# Mutating a nanobody against a Methanomicrobiales RNA-binding protein

The target, an RNA-binding protein from Methanomicrobiales (possibly one domain of it): MKVAGRVRNFCGEKTVVMAIDAGQLPRLHSEVFDRRRKPVGKLVEVFGNIKSPYALVVCNGGRCECEVGDKLYTNTG

The starting nanobody, numbered sequentially along its chain: QVQLVESGGGLVQAGGSLRLSCTASGRTSSIYLVAWFRQAPGKEREFLATVNLREDRTYYMDSVKGRFTISRDKGKNTVYLQMDSLKPEDTAVYYCTADVRRGELYSYWGQGTQVTVSS

Here is the predicted structure of the unmutated complex.
């Protein structure tokens, strides 16, 4: 697994706003995992500017099992 | 290429409302996502809300959910940000952005519109 980004904030209970690296953009529709390899959700959007890019992750089961500051991961892409 | 113009900013009393407009021109058919950001003096630019135009899905940061609403007028190539229950903390320059390459960081930005909320 590789680092996709770091949890910055949330949009409600079901969506993570993740700060990402413009040099290694995670792929749309990738499954997203925590550091213990537990599924968190699916990546649905990438946006922002090259200095401060973001992604949205829609969480499984209607609730996000992660906290601000956590690293999130994708499989190799 | 795409050009964006924000409008609708101004001075409003706390508790009041404003509707911002983000109007696109140029190759607007390529736009798939519009987002709103703001930047207060001395602070970093802050993401507020976004709409995916192809799936008609919206996402709001918790700080504005319930107070801010994105809507659009497809015939005018315009996305709106309705801002209700405004607070002095909402004072900022507001920017819209448009993304035209899905999965890539290729965003167009407007020049911004000032919103000032007096106490």
């Amino acid at each position: 697994m590789k680092v996709a980004g770091r949890v910055r904030n949330f949009c409600g209970e079901k969506t993570v706003v993740m700060a990402i690296d413009a040099g290694q953009l995670p792929r749309l529709h990738s499954e997203v995992f925590d550091r213990r390899r537990k599924p968190v959700g699916k990546l649905v959007e990438v946006f922002g500017n090259i200095k401060s890019p973001y992604a949205l992750v829609v969480c499984n089961g209607g609730r996000c099992e992660c906290e601000v500051g956590d690293k999130l991961y994708t499989n190799t892409g | 290429q795409v050009q964006l113009v924000e409008s609708g900013g101004g001075l409003v009393q706390a508790g009041g409302s404003l509707r911002l407009s983000c109007t696109a021109s140029g190759r607007t058919s390529s736009i798939y996502l519009v987002a709103w950001f703001r930047q207060a003096p001395g602070k970093e630019r802050e993401f507020l809300a976004t709409v995916n135009l192809r799936e008609d899905r919206t996402y709001y940061m918790d700080s504005v959910k319930g107070r801010f609403t994105i809507s659009r007028d497809k015939g005018k190539n315009t996305v709106y940000l309705q801002m209700d229950s405004l607070k002095p903390e909402d004072t900022a320059v507001y920017y819209c952005t448009a993304d035209v390459r899905r999965g890539e960081l290729y965003s167009y930005w407007g020049q911004g519109t000032q919103v000032t909320v007096s106490s």

All complexes here are modelled, so structures and binding outcomes are predictions, not measurements.

## Glycine 103 to tyrosine

Is this candidate going to bind worse?

Result: No, it is predicted to bind better and becomes the best design so far. In the binder's CDR3, glycine only grazes the target. Tyrosine packs against target Leu25 and Val46 and hydrogen-bonds to the Leu28 backbone, so its ring probably fills an unused hydrophobic patch.

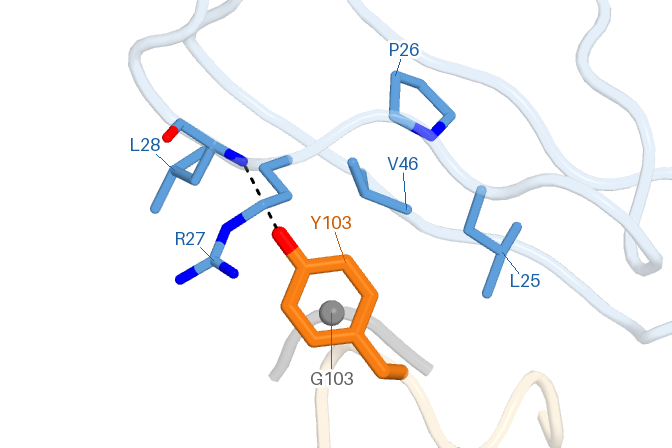
Glycine 103 (gray, overlaid on the new pose) to tyrosine (orange), with target Leu25, Leu28 and Val46 in blue. Only one of the repeated predictions is pictured each time, with dashes for its possible hydrogen bonds; the discussion ignores those that don't recur across predictions.

## Isoleucine 31 to leucine, tyrosine 106 to asparagine, serine 107 to aspartate

If the best design so far acquires these, which way does binding move?

Result: Upward, by prediction, and all three are carried forward. In CDR3, Asn106 makes a backbone-to-backbone hydrogen bond with target Ile50, where tyrosine only brushed the loop. Asp107 touches lightly, and CDR1's Leu31 has no steady contact. The backbone pairing may help, but no mutation can be credited alone.

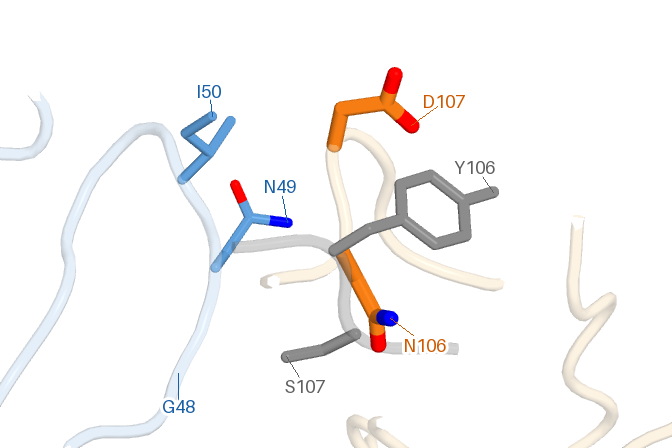
Tyrosine 106 to asparagine and serine 107 to aspartate, beside target Gly48, Asn49 and Ile50.

## Tyrosine 32 to valine, alanine 35 to glycine, tyrosine 59 to phenylalanine

How would you characterise the outcome?

Result: Greatly impaired predicted binding, with no reliable pose. Previously, CDR1's Tyr32 hydrogen-bonded to target Glu45 and Ala35 met target Phe47, while CDR2's Tyr59 lay across target Thr15, Val44, Leu56 and Val58. Losing two hydroxyls and a methyl may weaken several supports at once.

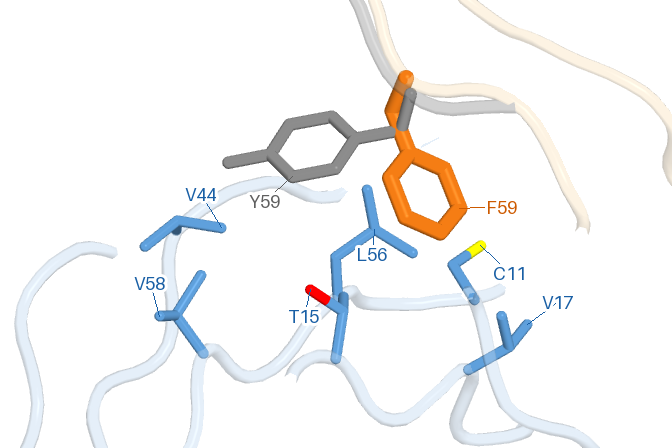
Tyrosine 59 to phenylalanine, placed on the earlier pose near target Thr15, Val44, Leu56 and Val58.

## Arginine 57 to proline, tyrosine 103 to arginine, leucine 105 to phenylalanine

If we introduce these, does binding go down?

Result: Yes, predicted binding drops steeply, and no pose is trustworthy. Proline cannot replace the salt bridge from CDR2's Arg57 to target Glu45. Arg103 would bring charge to a hydrophobic patch, and Phe105 might crowd leucine's place against target Phe47, Ile50 and Pro53.

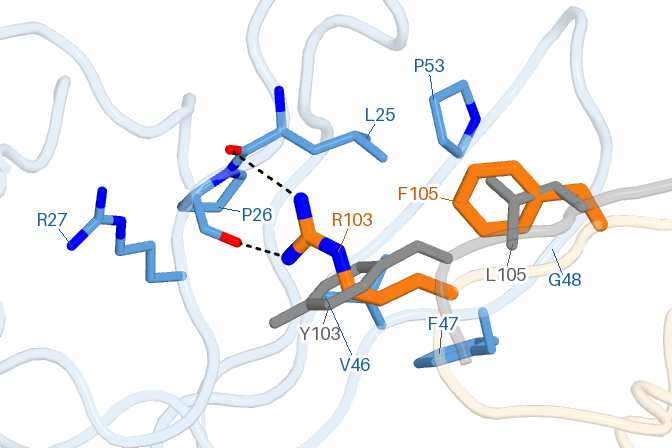
Leucine 105 to phenylalanine and tyrosine 103 to arginine, near target Leu25, Val46, Phe47 and Pro53.

## Tyrosine 32 to asparagine

What verdict would you give this mutation?

Result: Strongly unfavourable for predicted binding. Tyrosine's hydrogen bond to target Glu45 disappears, and asparagine finds no lasting partner. It is polar but probably too short. Neighbouring binder Leu33 also loses its packing with target Phe47.

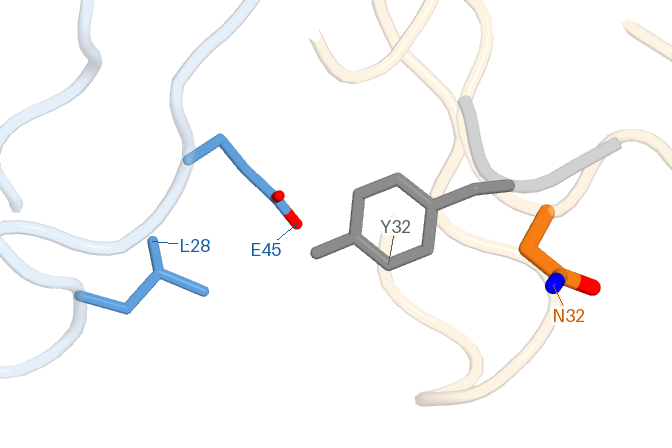
Tyrosine 32 to asparagine, with target Leu28 and Glu45.

## Tyrosine 103 to serine, asparagine 106 to glycine, tyrosine 108 to phenylalanine

Will this candidate bind worse?

Result: Yes, far worse in the model, and in a different pose. Ser103 loses tyrosine's contacts, and positions 106 and 108 lose their backbone hydrogen bonds to target Ile50 and Asn49. A smaller anchor and a more flexible loop could together unseat CDR3.

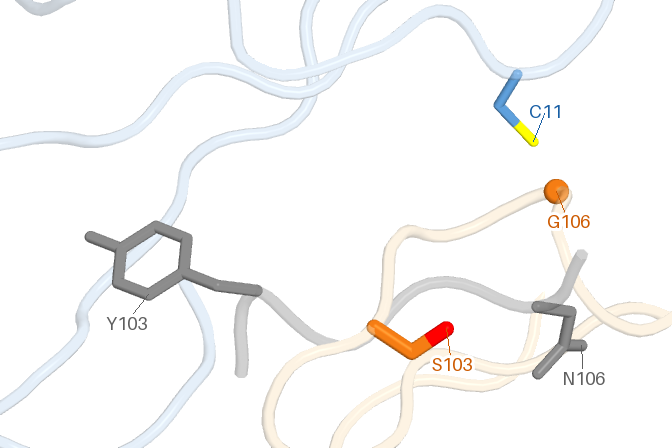
Tyrosine 103 to serine and asparagine 106 to glycine, with the old binder overlaid on the new pose near target Cys11.

## Leucine 31 to isoleucine, aspartate 99 to isoleucine, valine 100 to leucine

Where would binding move with these?

Result: Sharply downward, the model predicts. CDR3's Ile99 packs against target Phe47, which aspartate hardly reached, while positions 31 and 100 still make no steady contact. Binder Met61 and Thr97 lose contacts, but little here explains so large a fall.

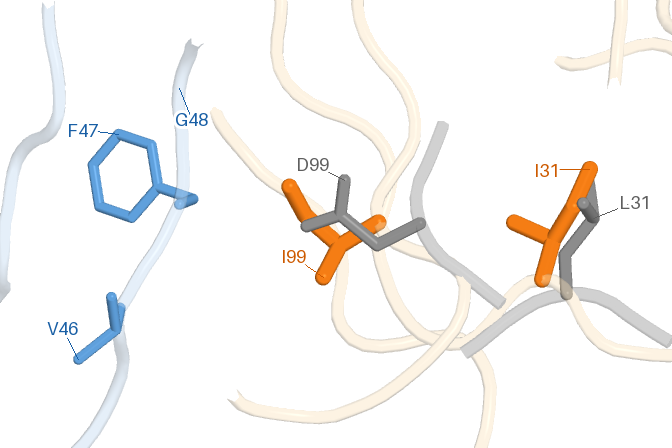
Aspartate 99 to isoleucine and leucine 31 to isoleucine, with target Val46, Phe47 and Gly48.

## Threonine 50 to asparagine, asparagine 52 to proline, tyrosine 59 to glutamate

How does binding fare after these CDR2 mutations?

Result: It is predicted to be severely impaired, without a dependable pose. Thr50 made only slight contact. Proline lacks the amide with which Asn52 bonded to target Glu45, and glutamate puts charge where Tyr59 covered largely hydrophobic strands. Either could be costly.

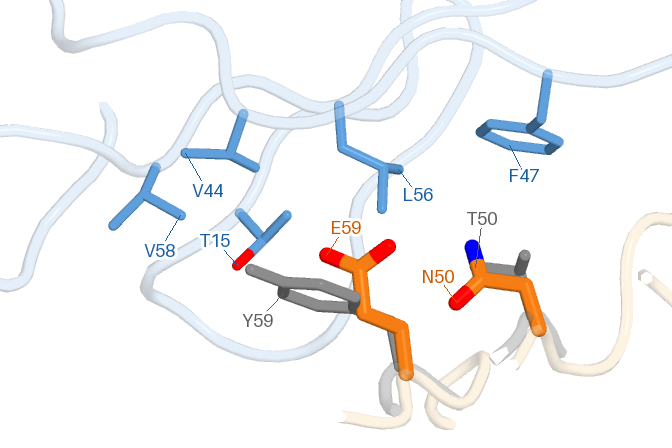
Tyrosine 59 to glutamate and threonine 50 to asparagine, placed on the earlier pose near target Val44, Phe47 and Leu56.

## Aspartate 107 to leucine

Does this mutation lower binding?

Result: Yes, predicted binding falls a long way. Leucine packs against target Ile50, which aspartate only skimmed, while binder Met61 loses target Phe10. These contacts do not explain the drop, and added hydrophobic packing evidently guarantees nothing.

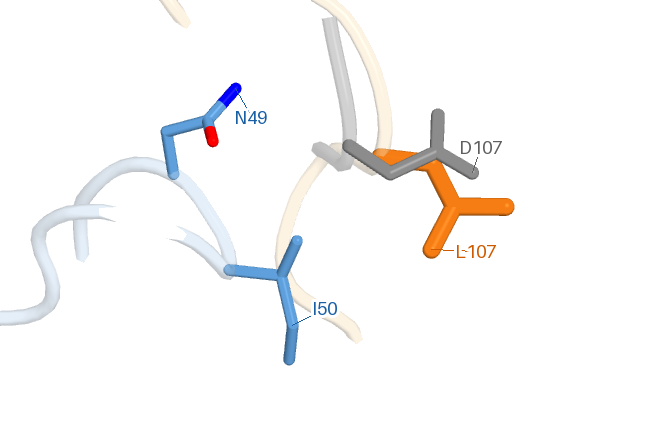
Aspartate 107 to leucine, beside target Asn49 and Ile50.

## Tyrosine 103 to glycine, asparagine 106 to phenylalanine, aspartate 107 to serine

What is the verdict on these three?

Result: Unfavourable, with much lower predicted binding. Gly103 gives up the ring's packing and hydrogen bond, and Ser107 has no steady contact. Backbone bonds from binder positions 106 and 108 to target Ile50 and Asn49 also vanish, suggesting a loosened CDR3.

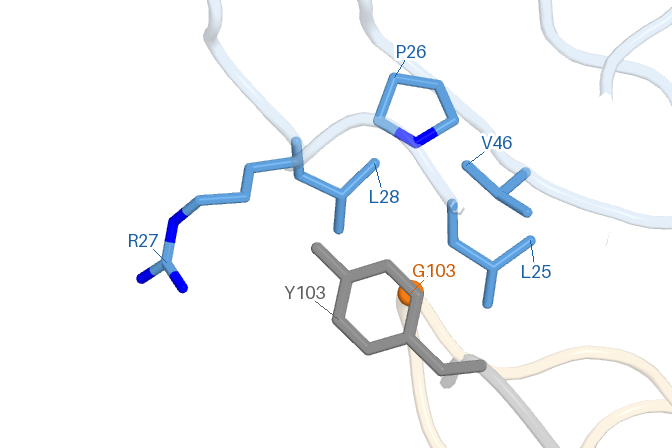
Tyrosine 103 to glycine, with target Leu25, Leu28 and Val46.

## Leucine 105 to arginine

Is the arginine candidate going to bind worse?

Result: Yes, it is predicted to be much worse. Arginine still packs along target Phe47 and Ile50 and adds a hydrogen bond to the Gly48 backbone, but loses Pro53. Binder Tyr103 also stops packing against target Leu28. One new bond probably cannot pay for a charge in hydrophobic surroundings.

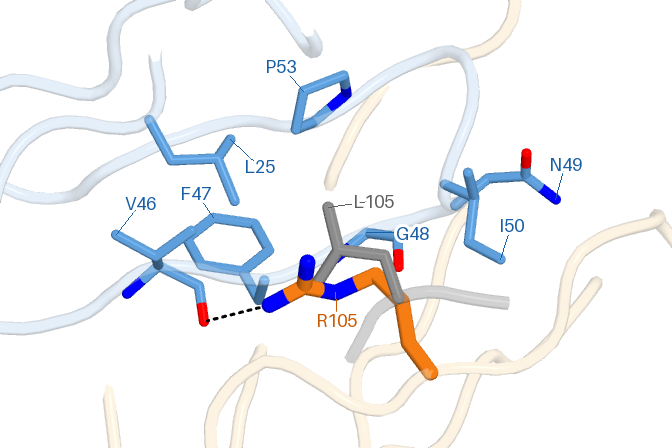
Leucine 105 to arginine, among target Phe47, Gly48, Ile50 and Pro53.

## Tyrosine 103 to phenylalanine

Without this hydroxyl, which way does binding move?

Result: Downward, according to the prediction. The ring still packs against target Leu28 and Val46, and trades Leu25 for Arg27 and Leu43. The hydrogen bond to the Leu28 backbone is gone, which suggests that the hydroxyl adds to what the ring provides.

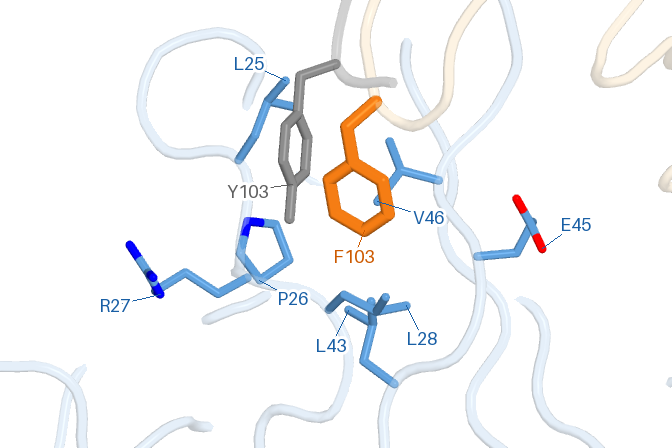
Tyrosine 103 to phenylalanine, near target Arg27, Leu28, Leu43 and Val46.

## Tyrosine 59 to asparagine, tyrosine 103 to proline, tyrosine 108 to arginine

How would you describe binding with three tyrosines replaced?

Result: Heavily impaired in the model. Asn59 hydrogen-bonds to target Thr15 and keeps Leu56, but loses Val44 and Val58. Pro103 makes no lasting contact, while Arg108 retains the backbone bond to target Asn49. Lost aromatic packing is a plausible cause.

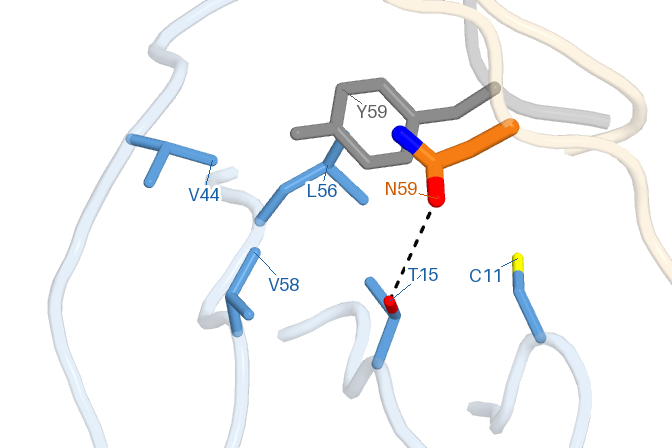
Tyrosine 59 to asparagine, near target Thr15, Val44, Leu56 and Val58.

## Arginine 54 to isoleucine, aspartate 99 to serine, tyrosine 108 to phenylalanine

With these in place, does binding go down?

Result: No, predicted binding goes up, making this the best design so far. Neither CDR2's Ile54 nor Ser99 contacts the target steadily, and Phe108 keeps the backbone bond to target Asn49. Binder Tyr103 gains packing with target Arg27, and binder Asn106 adds a backbone bond to target Gly48. The benefit may be indirect, through better seating of CDR3.

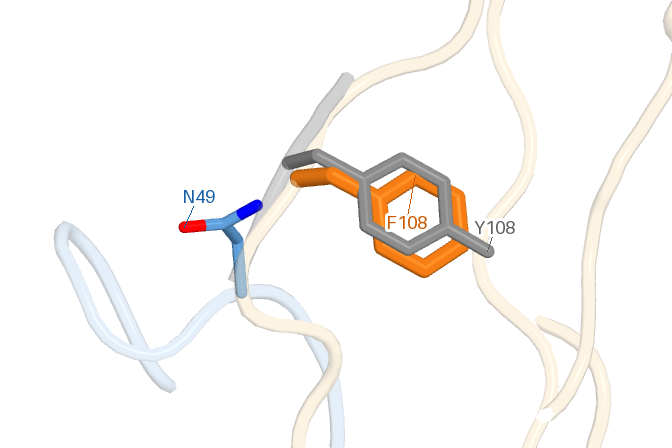
Tyrosine 108 to phenylalanine, beside target Asn49.

## Asparagine 52 to serine

What verdict does this smaller side chain earn?

Result: Unfavourable, with a large predicted loss. Serine keeps the hydrogen bond to target Glu45 but no longer packs against it. Binder Arg57 loses its salt bridge there, and binder Glu55 comes close to that like charge. Asparagine may organise this whole polar cluster.

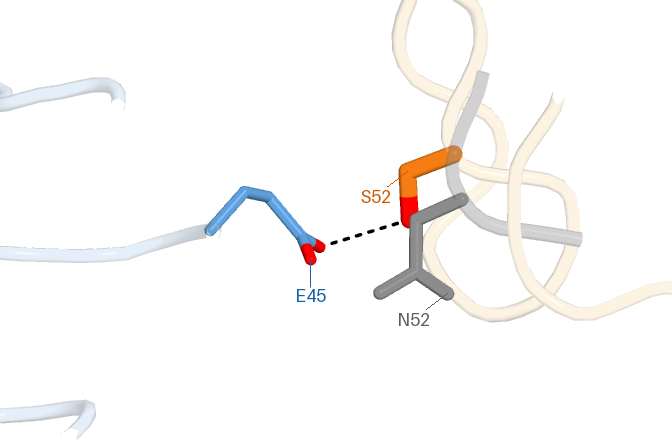
Asparagine 52 to serine, with target Glu45.

## Tyrosine 32 to arginine, arginine 57 to aspartate, leucine 105 to valine

Will these make binding worse?

Result: Yes, far worse by prediction, and the pose is uncertain. Tyr32 was by now only a light contact. Asp57 would replace attraction to target Glu45 with repulsion, and valine may be too short to span target Leu25, Phe47, Ile50 and Pro53 as Leu105 does.

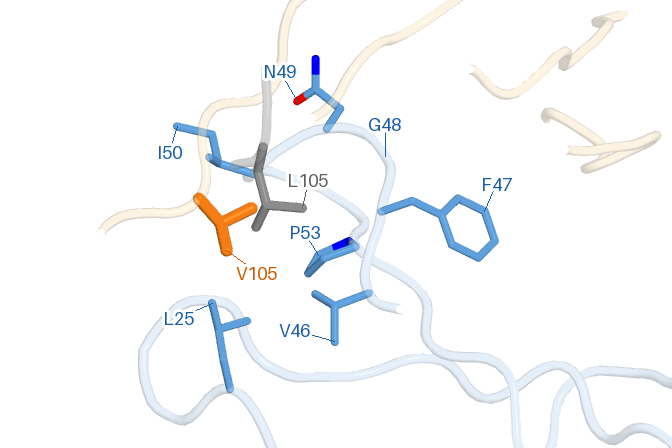
Leucine 105 to valine, placed on the earlier pose among target Leu25, Phe47, Ile50 and Pro53.

## Leucine 31 to isoleucine, isoleucine 54 to arginine, phenylalanine 108 to tyrosine

If these starting residues return, where does binding go?

Result: Steeply downward in the prediction, with no credible pose. Positions 31 and 54 had no steady contacts, and position 108 bonded to target Asn49 through its backbone, as tyrosine also did. The contacts leave this outcome unexplained.

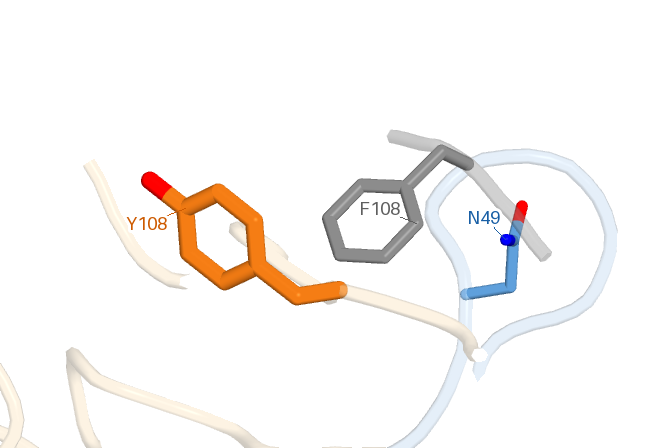
Phenylalanine 108 to tyrosine, placed on the earlier pose beside target Asn49.

## Arginine 57 to methionine, threonine 97 to leucine, tyrosine 103 to phenylalanine

How would you characterise this more hydrophobic candidate?

Result: Its predicted binding is impaired. Met57 forfeits the salt bridge to target Glu45, and Phe103 again lacks the bond to target Leu28. CDR3's Leu97 extends its packing from target Gly48 to Asn49, apparently without making up the difference.

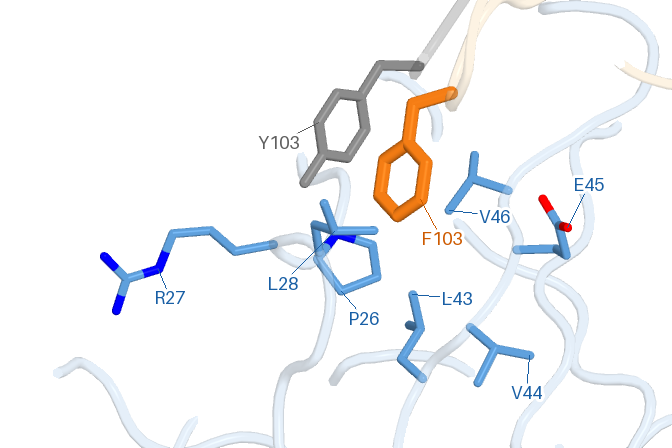
Tyrosine 103 to phenylalanine, with target Arg27, Leu28, Leu43 and Val46.

## Leucine 33 to tyrosine, tyrosine 103 to histidine, phenylalanine 108 to methionine

If we make these mutations, does binding fall?

Result: Yes, predicted binding falls sharply. CDR1's Tyr33 keeps target Phe47 and bonds to the Gly48 backbone, but stops packing against Glu45. His103 loses target Arg27 and moves its backbone-directed bond from Leu28 to Pro26. Met108 keeps the bond to target Asn49. Binder Glu55 again approaches target Glu45, so repulsion may contribute.

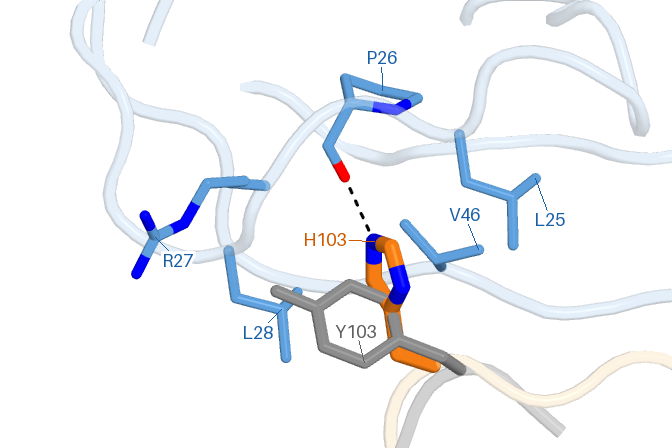
Tyrosine 103 to histidine, near target Leu25, Pro26, Leu28 and Val46.

## The best design overall

The best design carries Leu31, Ile54, Ser99, Tyr103, Asn106, Asp107 and Phe108. It is predicted to bind far better than the start, with a confidently modelled interface.

Its sequence: QVQLVESGGGLVQAGGSLRLSCTASGRTSSLYLVAWFRQAPGKEREFLATVNLIEDRTYYMDSVKGRFTISRDKGKNTVYLQMDSLKPEDTAVYYCTASVRRYELNDFWGQGTQVTVSS

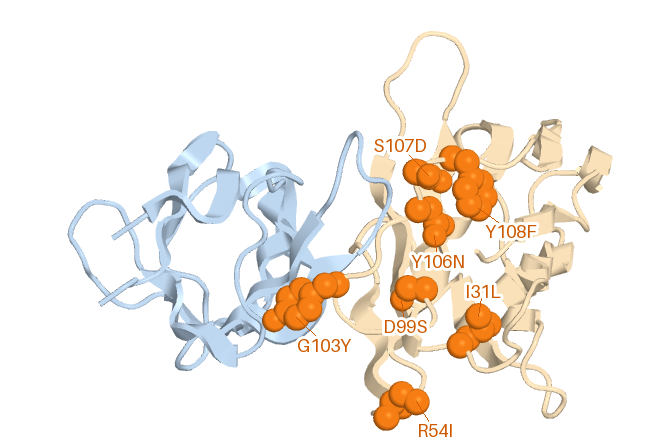
The final complex, with the target pale blue, the binder pale orange and mutated side chains as orange spheres.

## What this target wants

The predictions favor tyrosine at binder position 103, with its ring against target Leu25, Arg27 and Val46 and a hydrogen bond to the Leu28 backbone. They favor uncharged leucine at 105, against target Phe47, Ile50 and Pro53, and a backbone at binder 106 and 108 that bonds to target Gly48, Asn49 and Ile50.

Around target Glu45, they favor binder Asn52, a positive Arg57 and the long reach of Tyr32. Binder Leu33, Ala35 and framework Phe37 cover target Phe47, and binder Tyr59 covers target Thr15, Leu56 and Val58, though these positions were never changed singly.

The models argue against shrinking the binder's contact tyrosines, placing charge at 105, bringing acidic side chains near target Glu45, and putting leucine at 107. An extra contact often accompanies weaker predicted binding, so judge each mutation by what happens across the whole interface.